A phenylalanine on an exposed strand edge, flanked by a helix, marked the binding site on the putative pterin-4-alpha-carbinolamine dehydratase from Gulosibacter.

Target sequence: MARISTEEAQRAVPNWRVGEDGLEVDLKAKDFREAFDFLTKIAELAEAQQHHPDFNVRYNRIWLRVMSHDIQGLSDRDIRFAQAAETVIEESGLERS

Starting 72-residue minibinder: DIRDIEITFNSSNPKANFENAKKILARLEKQYPDSEVIQELIAEAKELLKKGPENVFKLFKALFRIMKAISS

Predicted complex (target, then binder):
């Protein structure tokens, strides 16, 4: 597991908010059903990669954050997760908020 | 109202995640007492609670199934 700088992470995931405490997105679904369909796909991704994000959802508003707690920073696992999640976001048509 | 239900998962605190899921399930059980479908899904999620925190993400996936069933 390689440590990643915030600058490198931002280049790899340009649509995410990048900080030393994680990679974050805020999303808005069309409705409640779409939000939980999306979260189901994110959960499948997290289990497949064995890397789990923090999240919060209320109705159609979703927040995700991924980071590597064991190194208290960003790693290549965070980038891999965020890139796969980005594909799910694009395929789902969720709006950034 | 279902729109007021907030679900939070903190990857660094599996015990808190477990307690959060329990609270949400209890609330849903009270809000949908007459829905056989919802109550069966809740019962399935409760079985995952018995297995302990190492299965916490499966528990949240079960919770997502309940939320989707309510919305349909």

The binder paired its first strand with that edge and laid its third helix against the target's helix. Each variant carried swaps in the baseline, the best binder up to that point. All structures and effects came from computation, not experiment.

The first variant combined Phe9 to Thr with Ser72 to Trp. Phe9 had paired with target Phe55, and Ser72 had grazed target Arg33. Once these swaps were introduced, the predicted interaction weakened. Thr9 kept the backbone pairing and Trp72 rested on Arg33, so the contacts offered no clear explanation.

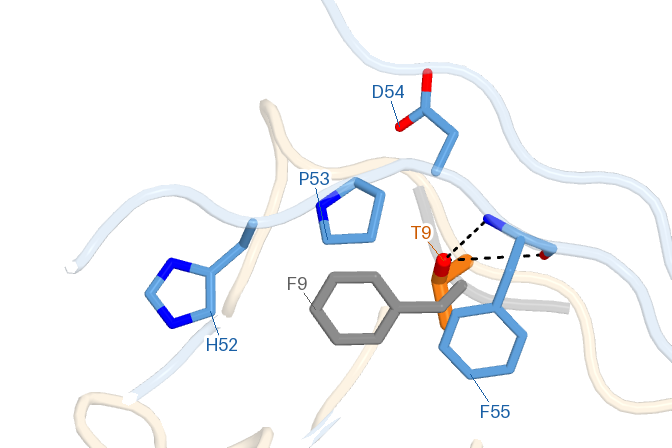
Phe9 to Thr beside target Phe55, with the old side chain gray, the new one orange and target residues blue. The close-ups each come from a single predicted structure, whose polar contacts are dashed; the description keeps to bonds found in a majority of the models.

Arg3 to Ile, Phe64 to Trp and Ser72 to Tyr replaced residues touching, respectively, target Tyr59, the hydrophobic patch of Phe36, Leu39 and Phe55, and Arg33. Next to the baseline, this variant was predicted to bind far worse. Tyr72 hydrogen-bonded to Arg33, but Ile3 lost contact and Trp64 traded Phe55 for Thr40, suggesting that the larger ring fitted poorly.

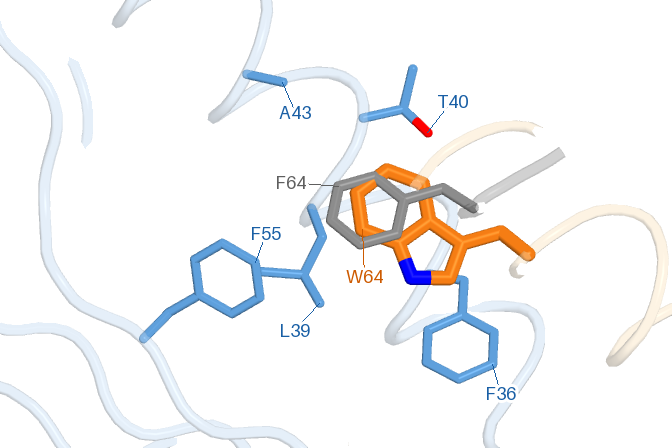
Phe64 to Trp among target Phe36, Leu39, Thr40 and Phe55.

Phe9 to Tyr, beside target Phe55, came with Met67 to Gln, against target Phe32 and Phe36. Predicted affinity went down sharply. Both positions kept their partners, although binder Asp4 lost its salt bridge to target Arg58. A polar amide probably suited the two aromatic rings less well than methionine had.

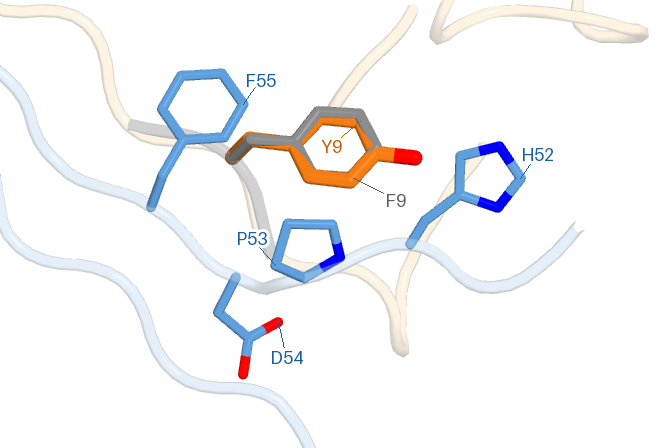
Phe9 to Tyr near target His52 and Phe55.

Phe9 to Tyr was then paired with Ser11 to Pro, replacing a serine hydrogen-bonded to target Asp54 and His69. In silico, affinity improved over the baseline, and both swaps were carried forward. Tyr9 still paired with target Phe55, while Pro11 nestled against His52, Pro53 and Asp54. Proline may have stiffened the loop and added packing, though neither swap was tested alone.

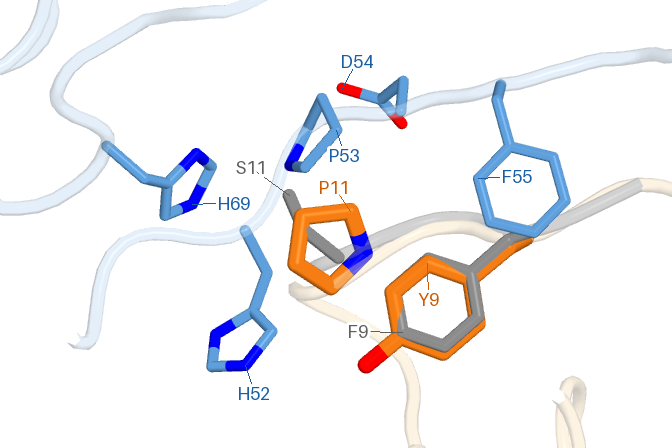
Ser11 to Pro and Phe9 to Tyr along target His52 through Phe55.

Tyr9 to Leu, at target Phe55, accompanied Phe57 to Tyr, in a niche formed by target Ala43, Ala46, Glu47 and His52. With these swaps, the modelled interaction weakened greatly. Leu9 kept the pairing, but Tyr57 no longer reached Ala46, perhaps because the niche had little room for a hydroxyl.

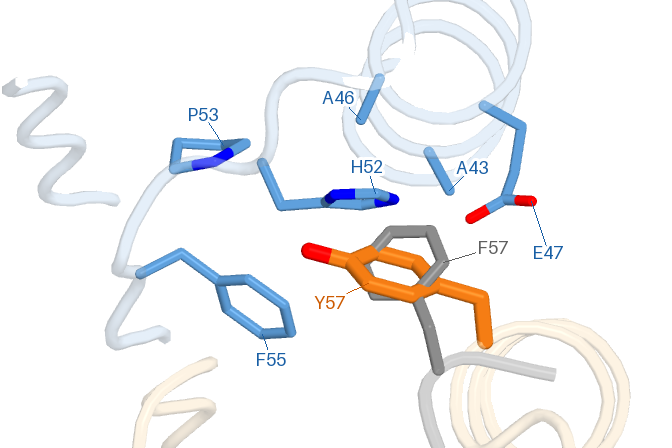
Phe57 to Tyr among target Ala43, Ala46, Glu47 and His52.

Tyr9 to Thr, Phe64 to Trp and Met67 to Trp changed residues covering the target's hydrophobic surface from Phe55 across to Phe32. The variant was expected to bind far worse than the baseline. No reliable bound arrangement emerged, so crowding by the tryptophans remained a conjecture.

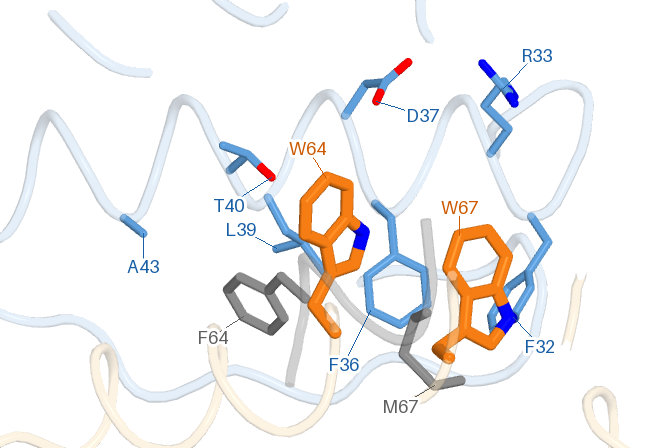
Phe64 to Trp and Met67 to Trp near target Phe32, Phe36 and Leu39.

Asp4 to Gln, Ile7 to Ser and Tyr9 to Met came together. On the target, Asp4 had bridged to Arg58, Ile7 had touched Phe36 and Val57, and Tyr9 had met Phe55. Predicted affinity fell steeply. The binder could not be placed with confidence, possibly because serine removed a hydrophobic anchor from its strand.

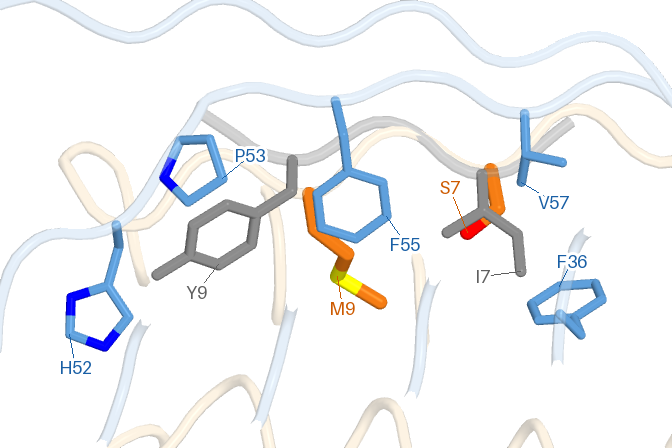
Ile7 to Ser and Tyr9 to Met near target Phe36, Phe55 and Val57.

Asp4 to Glu and Pro11 to Gly, facing target Arg58 and His52 through Asp54, joined Lys68 to Glu. The lysine had lain on target Phe36 and formed a salt bridge with Asp37. In silico, affinity declined far below the baseline. Glu4 lost contact, Gly11 exchanged packing for backbone hydrogen bonds, and Glu68 turned to target Arg33. The new polar contacts apparently did not repay the losses.

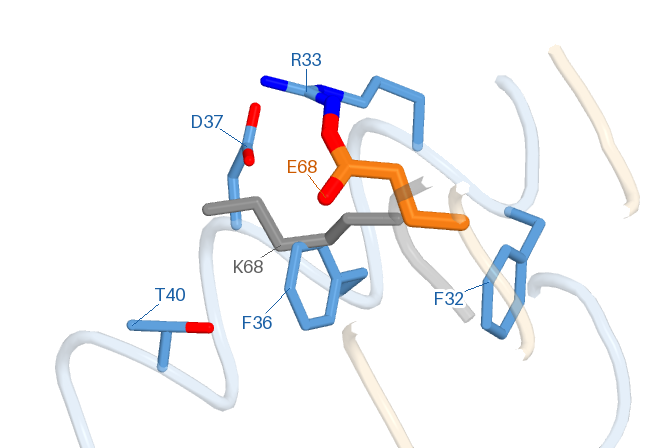
Lys68 to Glu near target Arg33, Phe36 and Asp37.

Ile7 to Ala and Phe64 to Tyr altered strand and helix residues that both rested on target Phe36. Once they were introduced, the predicted interaction weakened severely. The complex had no dependable geometry, but trimming one side chain and making the other more polar may have disrupted their shared hydrophobic cluster.

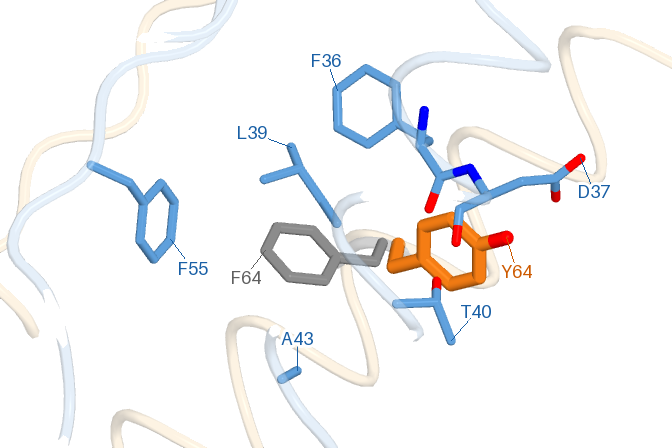
Phe64 to Tyr, laid onto the baseline's pose, near target Phe36, Leu39 and Phe55.

Phe57 to Ile changed the occupant of the target's Ala46 niche, while Lys61 to Tyr replaced a residue that touched target Ala43 and bridged to Glu44. This variant was modelled to bind worse than the baseline. Ile57 reached only Glu47, and Tyr61 spread over Thr40, Ala43 and Glu44 without the salt bridge. An underfilled niche or the lost charge could have contributed.

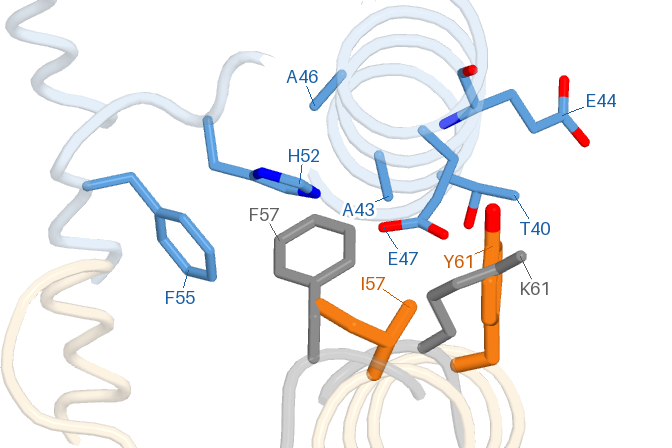
Lys61 to Tyr and Phe57 to Ile near target Ala43, Glu44 and Glu47.

Asp4 to Glu, Ser12 to Gly and Phe57 to Tyr involved the bridge to target Arg58, a glancing contact with His69 and the same niche. Predicted affinity went down. Glu4 only brushed Arg58, Gly12 made no lasting contact, and Tyr57 retained just Glu47, again suggesting an awkward fit for tyrosine.

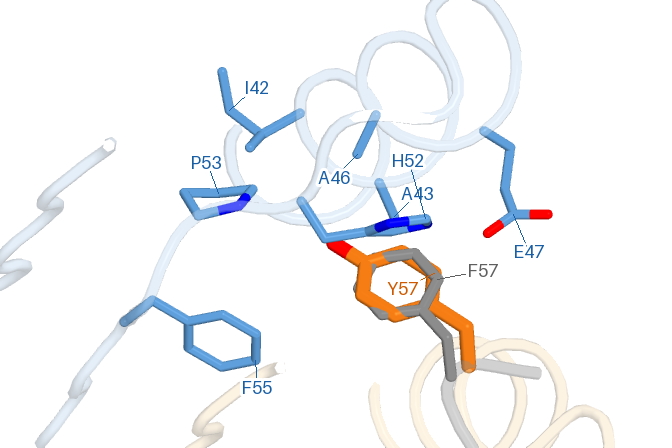
Phe57 to Tyr beside target Ala46, Glu47 and His52.

Ile2 to Leu, at target Phe32, was combined with Ile7 to Tyr and Phe64 to Met, both at target Phe36. Computed affinity declined steeply relative to the baseline. Leu2 kept its partner, but Tyr7 shifted its packing to Phe55, and Met64 lost Leu39, Ala43 and Phe55. The patch seemed to require a matching shape as well as hydrophobicity.

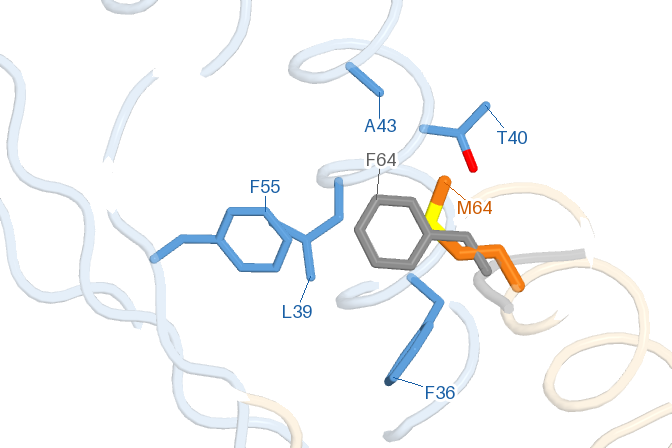
Phe64 to Met among target Phe36, Leu39, Thr40 and Phe55.

Thr8 to Val, Pro11 to Tyr and Lys68 to Tyr replaced residues that, respectively, hydrogen-bonded to target Asn56, covered His52 through Asp54, and bridged to Asp37. With these swaps, the computed interaction became much weaker. The tyrosines found hydrogen bonds to target Asp54 and Arg33, but these probably failed to offset losing the Asn56 bond, the Pro53 packing and the Asp37 bridge.

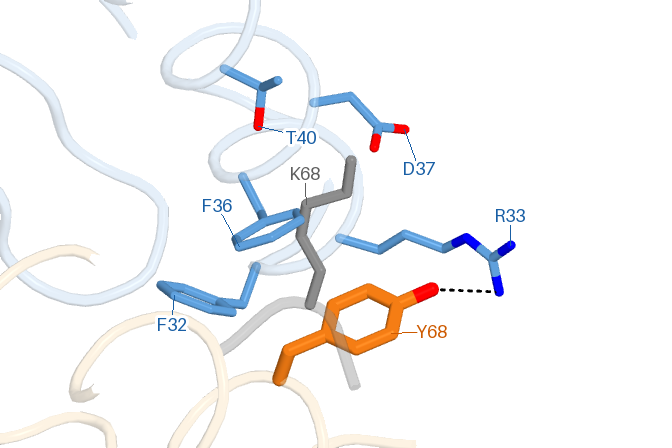
Lys68 to Tyr near target Arg33, Phe36 and Asp37.

Ile5 to Gly altered a residue skimming target Val57 through Tyr59, and Ile7 to Asn one seated on Phe36 and Val57. The variant was predicted to bind far worse than the baseline. No trustworthy complex resulted. Both replacements favor strands less than isoleucine does, which may have loosened the pairing.

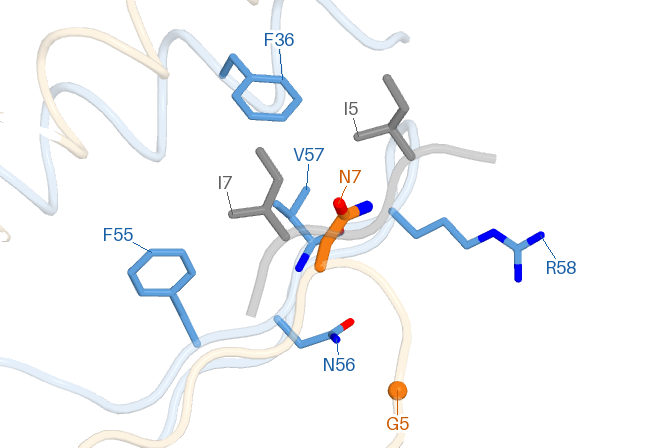
Ile7 to Asn and Ile5 to Gly, laid onto the baseline's pose, near target Phe36 and Val57.

Phe57 to His and Phe64 to Ala changed the rings in the target's Ala46 niche and on its Phe36 patch. Predicted affinity dropped sharply. His57 kept only a hydrogen bond to Glu47, and Ala64 scarcely reached Phe36 and Thr40, consistent with much less buried hydrophobic surface.

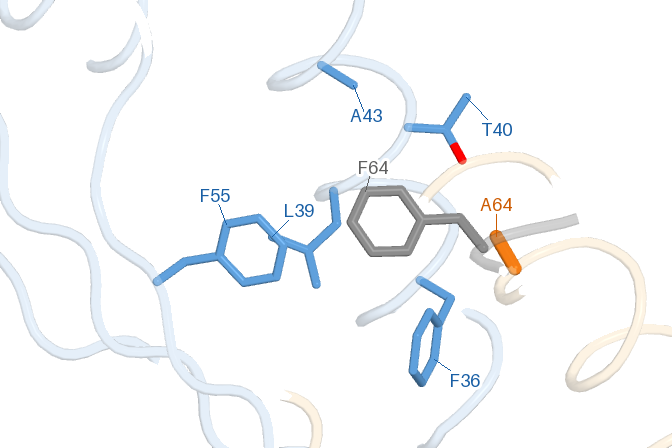
Phe64 to Ala facing target Phe36, Leu39 and Phe55.

Ser12 to Gly, Leu59 to Val and Lys68 to Arg followed. Ser12 had grazed target His69, Leu59 had lacked a steady partner, and Lys68 had engaged target Phe36 and Asp37. In silico, affinity improved over the baseline, and all three swaps were retained. Arg68 preserved the packing and salt bridge despite lying near the like charge of target Arg33. Contacts otherwise changed little and did not explain the gain.

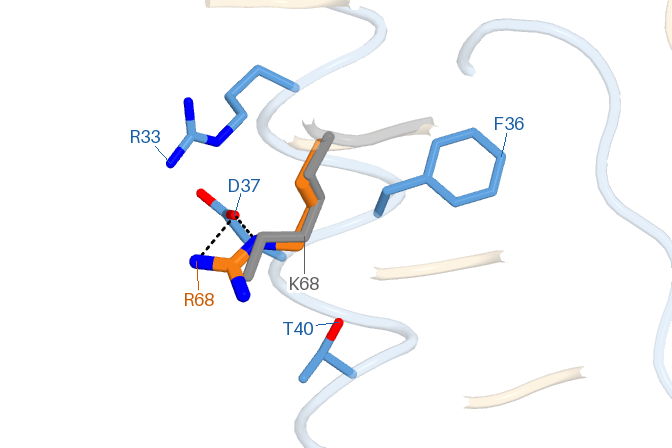
Lys68 to Arg beside target Arg33, Phe36 and Asp37.

Pro11 to His, Phe57 to Leu and Ser71 to Gln affected contacts with target His52 through Asp54, the Ala46 niche, and Phe32 with Arg33. Once they were introduced, the predicted interaction weakened. His11 hydrogen-bonded to His52 but left Pro53, Leu57 missed Ala46, and Gln71 lost Arg33, suggesting looser packing overall.

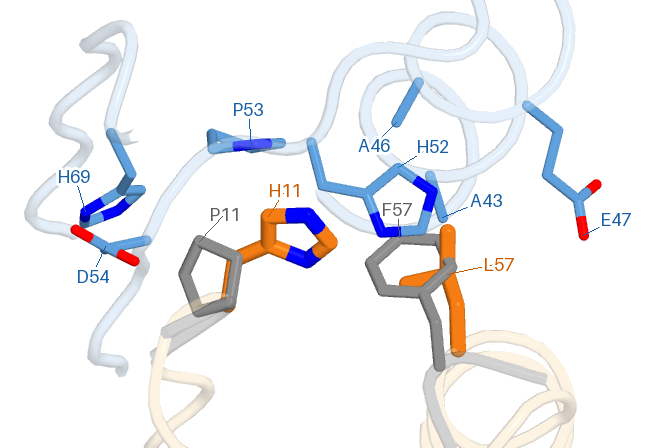
Phe57 to Leu and Pro11 to His near target Ala46, His52 and Pro53.

The best design carried Phe9 to Tyr, Ser11 to Pro, Ser12 to Gly, Leu59 to Val and Lys68 to Arg, and was predicted to bind far better than the starting one.

Final sequence: DIRDIEITYNPGNPKANFENAKKILARLEKQYPDSEVIQELIAEAKELLKKGPENVFKVFKALFRIMRAISS

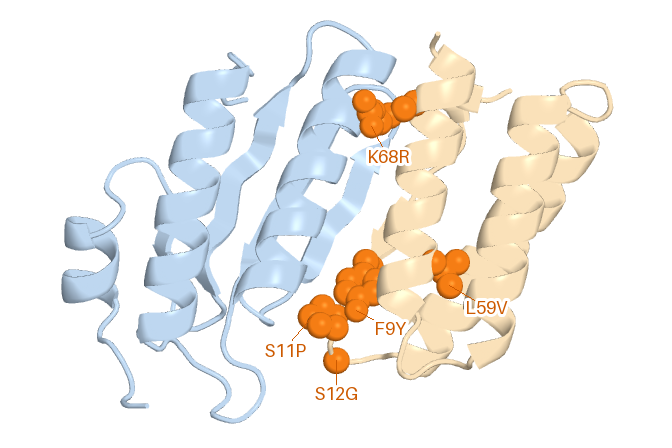
The final complex, with the target pale blue, the binder pale orange and side chains that differ from the start as orange spheres.

Overall, the predictions favored a binder strand paired with target Phe55 and Val57, bearing a branched hydrophobic residue at position 7, a hydroxyl at 8 for target Asn56 and an aromatic ring at 9, followed by proline at 11. On the binder's helix, they favored phenylalanine at 57 for the Ala46 niche and at 64 for the Phe36 patch, methionine at 67, and positive charges at 61 and 68 opposite target Glu44 and Asp37. Because swaps always came in groups, each preference remained an inference. The predictions disfavored variants that replaced Ile7 with a small, polar or aromatic residue, resized or added polarity to either of those phenylalanines, or gave up the salt bridges to the target's helix.